# Side-chain swaps in a nanobody against L-rhamnose mutarotase

A tryptophan on a helix marks this site on L-rhamnose mutarotase from an Acidobacteriota bacterium. The site also includes a cluster of nonpolar residues and a long loop rich in prolines and charges.

Target sequence: MSKTYNIKRFGNVIELKADKLEEYKALHSDSHPGVRHLLTKHNIKNYSIFLHQFDDGKYFLFSYFEYVGLDFDRDMEQLKTDPENQRWWELTDPCQIPLKNRQPDEQWSQMEEVYHND

Starting nanobody sequence: QVQLQESGGGLVQAGGSLRLSCAASGSISKFSELGWYRQAPGKQRELVAAILRNGVADYANSVKGRFTISRDNAANTVYLQMNSLKPEDTAVYYCNVRKAFGPFGADVYWGQGTQVTVSS

The two are predicted to dock like this:
Amino acid sequence: MSKTYNIKRFGNVIELKADKLEEYKALHSDSHPGVRHLLTKHNIKNYSIFLHQFDDGKYFLFSYFEYVGLDFDRDMEQLKTDPENQRWWELTDPCQIPLKNRQPDEQWSQMEEVYHND
Amino acid sequence: QVQLQESGGGLVQAGGSLRLSCAASGSISKFSELGWYRQAPGKQRELVAAILRNGVADYANSVKGRFTISRDNAANTVYLQMNSLKPEDTAVYYCNVRKAFGPFGADVYWGQGTQVTVSS
């Protein structure tokens, strides 16, 4: 019997300030490495961020990533306390507007997964 | 780690005004969000007002037009101006500051609270 490890999947949403659209895209361009190596180091894979503009003209970001490690709490604590990652969030957080109904310990609102197919 | 201390609460008649202050033990300029919450007896703590580092402010519907959040980064202080107070505004008011970690959450630091009592 082969072992199957459960991959943790995360979907998140946040509003993007319209006047920060080009700045946000530039920060995430392929020529700007950002903190991609820290994500990999802490077992985060398949990280995508999707942009959509709704009928009222507002922009929203939808992200998806997977955690493939063995100790989620330790990886998250190390990621959160890394000074390089903290400096990265100082650049990206001002571009964003947290949703009104986010939990107190959220910046991005975590979405409920209602379907998954391998 | 930052410590927060609220002041300016008290007893006030309906229709009156109060200004709450929240003094921080260190710099507030780097936090992603500063906020005021309140908790009435037997109820859950609820958001009253928040102000982002980028200047965007958000208010609970029940206080829009009556309350104003502001910040003074040089004084490391967050304010809540409360006008046209109603008995239903009676609660313990807490300030907080938030340090965000992108999609991985936020750390929240709370003050000890200040009582606001609005008599009819």
């Amino acid at each position: 019997m082969s072992k199957t490890y459960n991959i943790k999947r995360f979907g998140n949403v946040i509003e993007l300030k319209a006047d920060k659209l080009e700045e946000y895209k530039a920060l995430h361009s392929d020529s700007h490495p950002g903190v991609r190596h820290l994500l990999t180091k802490h077992n985060i894979k398949n990280y995508s961020i999707f942009l959509h503009q709704f009928d009222d003209g507002k922009y929203f970001l939808f992200s998806y990533f997977e955690y493939v490690g063995l100790d989620f709490d330790r990886d998250m604590e190390q990621l959160k306390t890394d000074p390089e990652n903290q400096r990265w969030w100082e650049l990206t957080d001002p571009c964003q507007i947290p949703l009104k109904n986010r939990q107190p310990d959220e910046q991005w609102s975590q979405m409920e997964e209602v379907y998954h197919n391998d | 780690q930052v410590q927060l201390q609220e002041s300016g609460g008290g007893l006030v008649q309906a229709g009156g005004s109060l200004r709450l202050s929240c003094a921080a033990s260190g710099s507030i300029s780097k936090f992603s969000e500063l906020g005021w919450y309140r908790q009435a007896p037997g109820k859950q703590r609820e958001l009253v007002a928040a102000i982002l580092r980028n200047g965007v402010a958000d208010y609970a519907n029940s206080v829009k037009g009556r309350f104003t959040i502001s910040r003074d980064n040089a004084a490391n202080t967050v304010y809540l101006q409360m006008n046209s107070l109603k008995p239903e505004d009676t609660a313990v008011y807490y300030c907080n500051v938030r340090k965000a970690f992108g999609p991985f959450g936020a750390d929240v630091y709370w003050g000890q609270g200040t009582q606001v009592t609005v008599s009819s």

Numbering runs sequentially along each chain, without an antibody scheme, and CDR1 to CDR3 are the nanobody's binding loops. All structures and outcomes here are computed predictions, with no measurements behind them. Each variant is made from, and compared with, the best design so far, called the template.

1. Does swapping phenylalanine 101 to threonine damage the interface? Result: Yes, predicted binding suffers badly. In the template, this CDR3 ring rests against the target's helical residues Lys80 and Trp89. Threonine is probably too small to cover that surface, and the variant cannot be placed on the target with confidence.

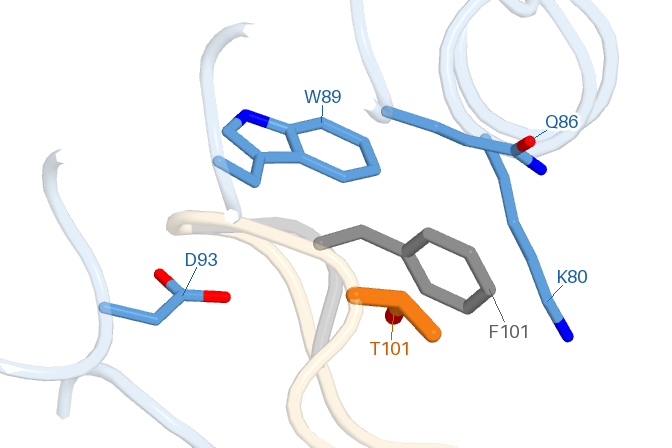
Phenylalanine 101 (gray, old) to threonine (orange, new), with target Lys80, Gln86, Trp89 and Asp93 in blue. Here and below, any dashes link polar atoms that lie close in one sampled model; the description keeps to bonds found in a majority of the models.

2. Does the phenylalanine 101 to tyrosine variant hold the target as well as before? Result: Yes, and it is predicted to hold better. Tyrosine keeps the ring against target Lys80 and Trp89, while binder Ala106 gains contact with target Glu106. The added hydroxyl has no evident hydrogen-bond partner, so the gain is not fully explained. This variant becomes the template.

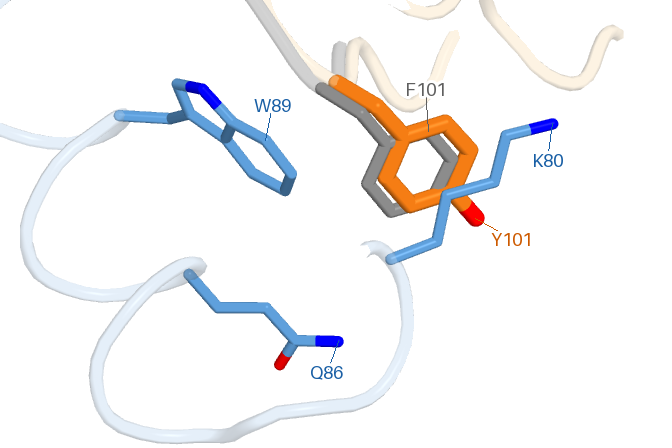
Phenylalanine 101 to tyrosine, with target Lys80, Gln86 and Trp89.

3. What is the net effect of glutamate 33 to threonine plus aspartate 58 to glutamine? Result: A large predicted loss in binding. Glu33 in CDR1 and Asp58 in CDR2 form salt bridges with target Arg102 and Lys100, respectively. Removing both charges leaves no reliable bound structure, though this variant alone cannot show which swap is responsible.

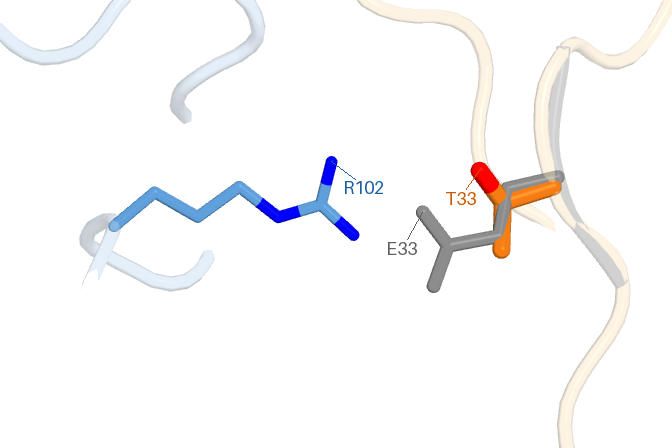
Glutamate 33 to threonine near target Arg102, with the variant laid onto the template's pose.

4. Would the nanobody bind better or worse after glycine 105 to aspartate? Result: Far worse, by prediction. This CDR3 glycine only grazes target Asp105, Glu106 and Gln107, and the variant finds no dependable placement. The new carboxylate may repel the two acids, or the loop may need glycine's flexibility.

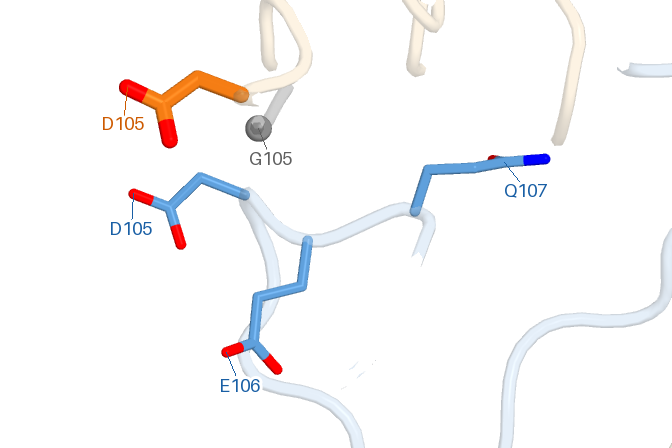
Binder glycine 105 to aspartate, with target Asp105, Glu106 and Gln107.

5. Is serine 32 to lysine bad news for binding? Result: Yes, predicted binding drops sharply. Ser32 in CDR1 lightly brushes target Asp93 and Gln107. Lysine could in principle pair with that aspartate, but no convincing complex emerges, perhaps because the long side chain does not fit.

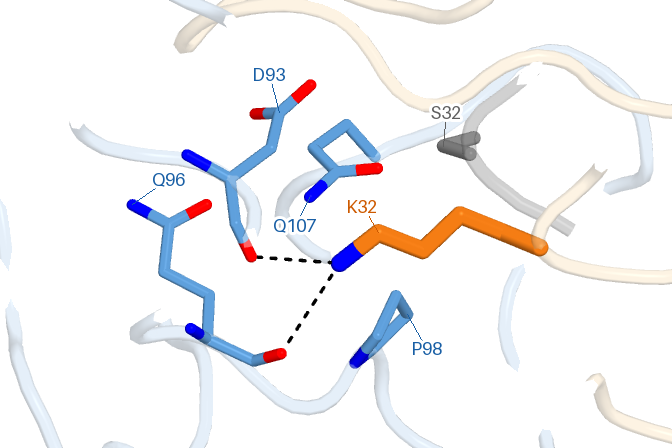
Serine 32 to lysine, with target Asp93, Gln96, Pro98 and Gln107.

6. Does proline 103 to phenylalanine harm the interface? Result: Yes, binding is expected to suffer greatly. The CDR3 proline nestles against target Phe65 and Trp108. Phenylalanine also reaches target Ile44 and Tyr47, but binder Phe104 loses Ile44 and binder Asn54 loses its hydrogen bond to target Gln96. Despite new contacts elsewhere, proline's compact, rigid ring seems to suit this spot better.

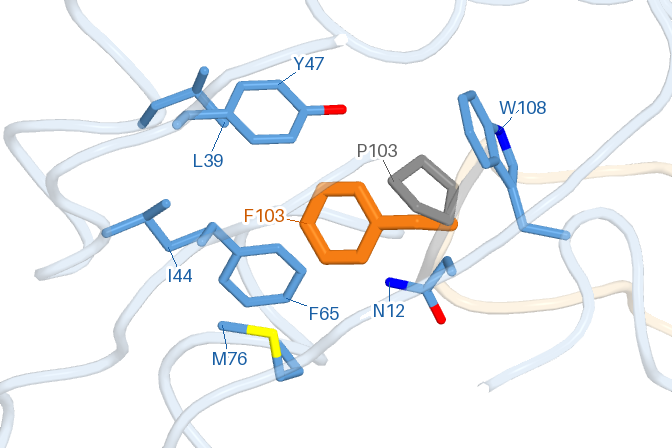
Proline 103 to phenylalanine, with target residues including Ile44, Tyr47, Phe65 and Trp108.

7. With aspartate 58 to glutamine alone, does the nanobody hold on as well? Result: Yes, and far better in the prediction. The salt bridge to target Lys100 goes, but glutamine lies against that lysine and hydrogen-bonds to target Arg102 and the Pro98 backbone. Binder Tyr59 and Asn61 also gain hydrogen bonds to Lys100. The longer, neutral amide appears to match this loop better, and the loss in variant 3 now points to removing Glu33. This variant becomes the template.

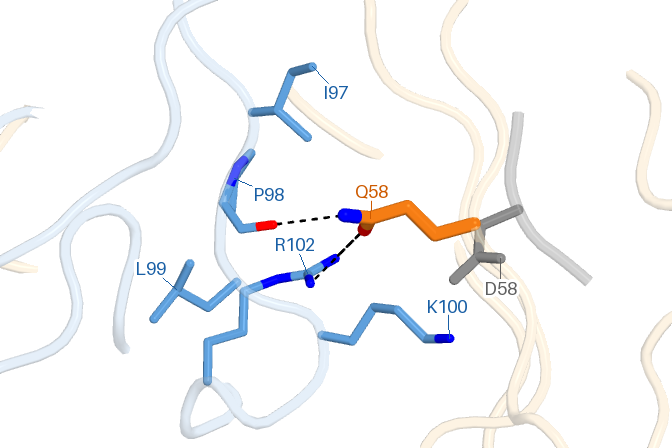
Aspartate 58 to glutamine, with target residues including Pro98, Lys100 and Arg102.

8. What is the net effect of serine 32 to asparagine plus arginine 98 to leucine? Result: A predicted gain in binding. Binder Asn32 turns a faint contact with target Asp93 into a hydrogen bond. In CDR3, Leu98 gives up arginine's hydrogen bonds to the target backbone at Pro104 and Glu106 and leans on target Asp105. It also removes a positive charge near target Arg102, which may ease repulsion. Neither swap can be credited alone, and both enter the template.

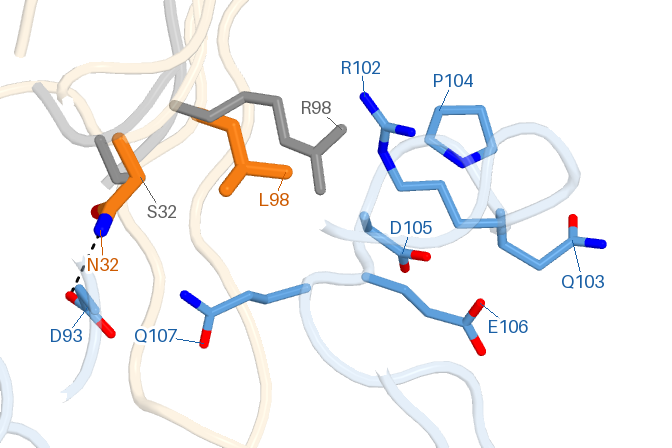
Arginine 98 to leucine and serine 32 to asparagine, with target residues including Asp93, Arg102, Pro104 and Asp105.

9. Would binding be better or worse after asparagine 32 to leucine and alanine 100 to histidine? Result: Much worse, as modelled. Binder Leu32 loses the hydrogen bond to target Asp93 and meets Gln107 instead. In CDR3, His100 trades alanine's contact with target Gln107 for contact with Trp89 and its own bond to Asp93. Binder Leu98 and Phe104 lose packing, so the added bulk may shift CDR3, but either swap could be responsible.

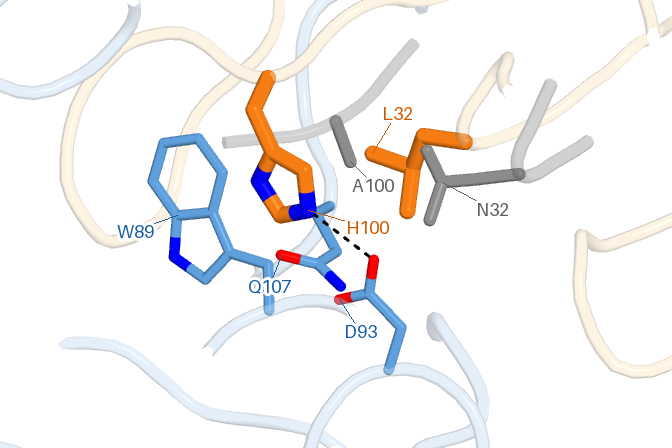
Alanine 100 to histidine and asparagine 32 to leucine, with target Trp89, Asp93 and Gln107.

10. Is asparagine 96 to arginine with alanine 106 to proline bad news? Result: Yes, predicted binding falls steeply. Both CDR3 positions start with only marginal contact. Binder Arg96 bonds to the backbone of target Pro104 but brings positive charge near target Arg102, while binder Pro106 presses on target Asp105 and Glu106. Repulsion, a stiffened loop or both could outweigh these additions.

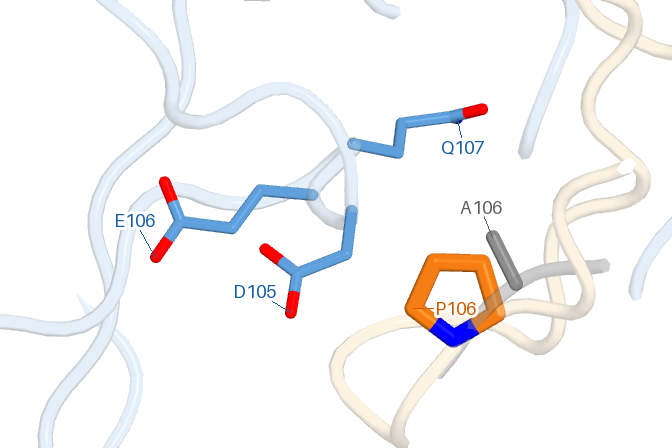
Alanine 106 to proline, with target Asp105, Glu106 and Gln107.

11. Does asparagine 96 to tyrosine damage the interface? Result: No, predicted binding stays about level. Asparagine skims target Pro104, and tyrosine merely skims target Arg102. The position apparently accepts a large neutral side chain without benefiting, so the template keeps asparagine.

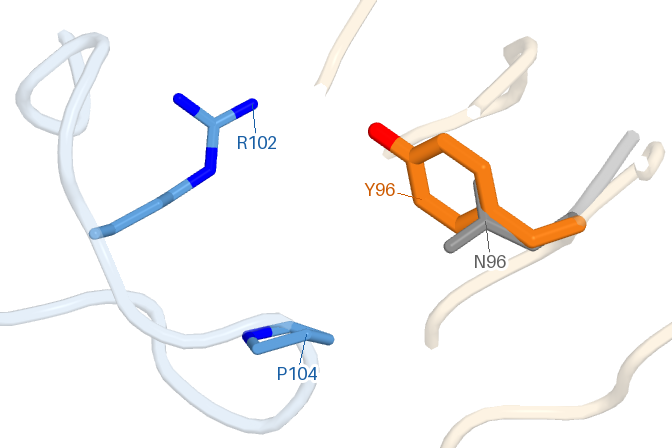
Asparagine 96 to tyrosine, with target Arg102 and Pro104.

12. Does a variant with asparagine 54 to aspartate and proline 103 to arginine hold on as well? Result: No, its predicted hold is far weaker. In CDR2, Asp54 exchanges hydrogen bonds to the backbone of target Pro94 and Gln96 for a salt bridge with target Lys17. Binder Arg103 bonds to target Tyr47 but puts a charge among largely nonpolar residues. Either change could be costly.

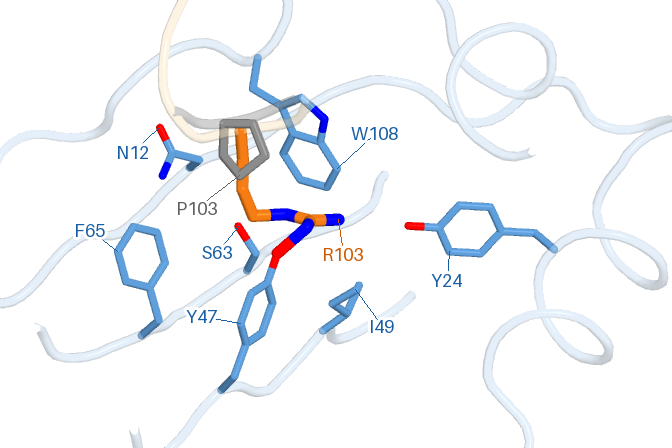
Proline 103 to arginine, with target residues including Tyr47, Ile49, Phe65 and Trp108.

13. What is the net effect of tyrosine 101 to valine? Result: A large loss in computed binding. Valine still touches target Lys80 and Trp89, but binder Pro103 loses contact with target Phe65. A broad ring may help seat the CDR3 tip in a way a short, branched side chain cannot.

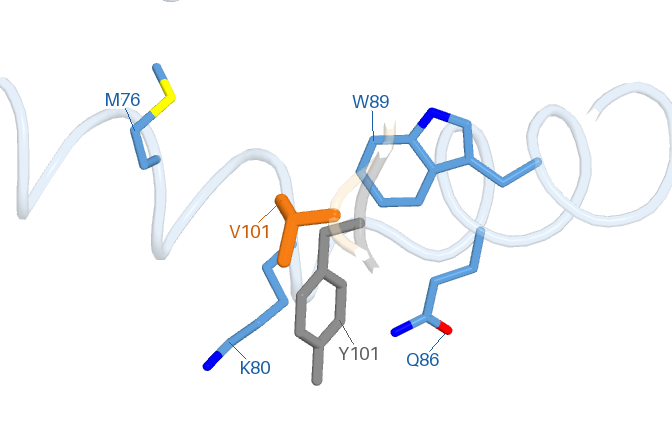
Tyrosine 101 to valine, with target Met76, Lys80, Gln86 and Trp89.

14. Would the nanobody bind better or worse after tyrosine 59 to glutamate? Result: Neither, it is expected to be similar. This CDR2 residue bonds to target Lys100 through its own backbone, and glutamate does the same, which probably explains the tolerance. The template keeps tyrosine.

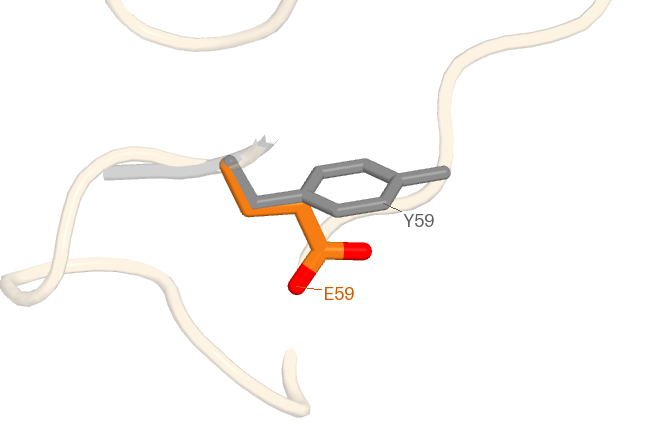
Tyrosine 59 to glutamate, with no target residue close enough to draw.

15. Is glutamate 33 to histidine with arginine 53 to proline bad news? Result: Yes, predicted binding suffers severely, and the bound arrangement becomes uncertain. The swaps remove the salt bridges from binder Glu33 to target Arg102 and from binder Arg53 to target Glu90. Proline may also distort CDR2. The outcome fits a need for Glu33 without isolating it.

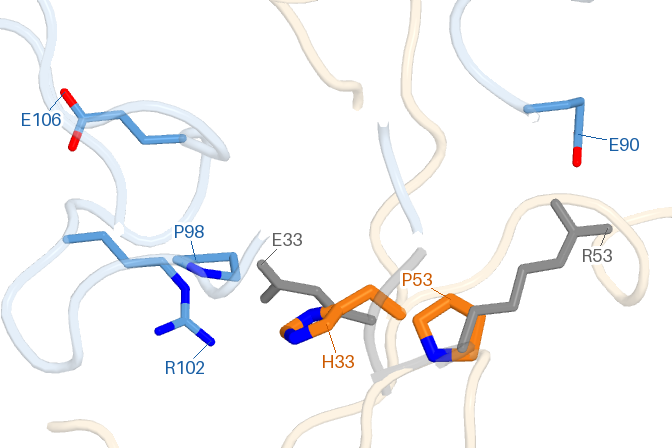
Glutamate 33 to histidine and arginine 53 to proline, laid onto the template's pose, with target Glu90, Pro98, Arg102 and Glu106.

16. Does tyrosine 101 to lysine harm the interface? Result: Yes, modelled binding is far weaker. Lysine keeps contact with target Lys80 and Trp89 and even bonds to the Lys80 backbone. As with valine, however, binder Pro103 loses target Phe65, again suggesting that position 101 needs an aromatic ring.

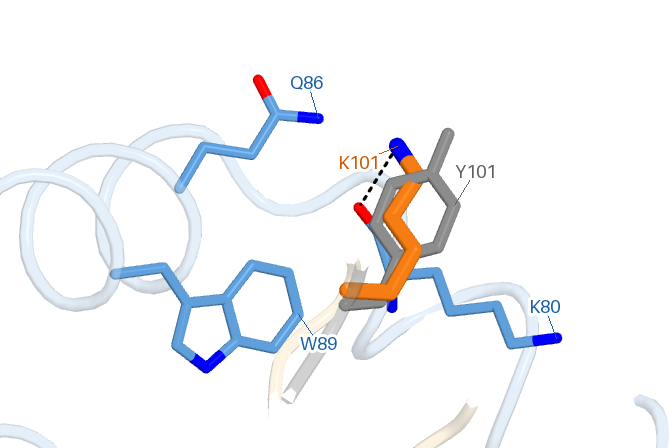
Tyrosine 101 to lysine, with target Lys80, Gln86 and Trp89.

The best design overall is variant 8, which has a confidently modelled interface and is predicted to bind far better than the starting nanobody. It carries serine 32 to asparagine, aspartate 58 to glutamine, arginine 98 to leucine and phenylalanine 101 to tyrosine.

Final sequence: QVQLQESGGGLVQAGGSLRLSCAASGSISKFNELGWYRQAPGKQRELVAAILRNGVAQYANSVKGRFTISRDNAANTVYLQMNSLKPEDTAVYYCNVLKAYGPFGADVYWGQGTQVTVSS

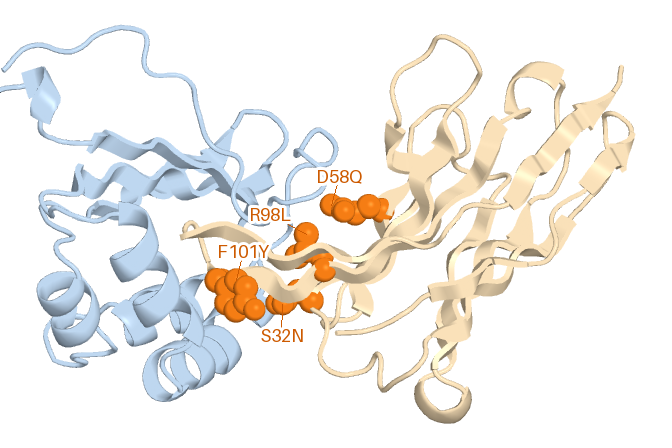
The whole final complex, with the target pale blue, the binder pale orange and the side chains that differ from the start as orange spheres.

What does this target want from a binder? At the CDR3 tip, the predictions favor an aromatic residue at 101, preferably tyrosine, against target Lys80 and Trp89, and a compact proline at 103 against target Phe65 and Trp108. Binder Phe104, never swapped, sits in the neighboring nonpolar cluster.

Along the target's long loop, they favor binder Glu33 opposite target Arg102, and glutamine at 58 to hydrogen-bond with both backbone and side chain. Asparagine at binder positions 32 and 54, arginine at 53 and leucine at 98 are supported only by paired swaps. Positions 59 and 96 each tolerate at least one very different side chain.

The predictions argue against lysine at 32, nonaromatic residues at 101, bulk at 103 and aspartate in place of Gly105, and more tentatively against positive charge near target Arg102. Extra contacts alone do not ensure better predicted binding, especially when existing CDR3 packing is lost.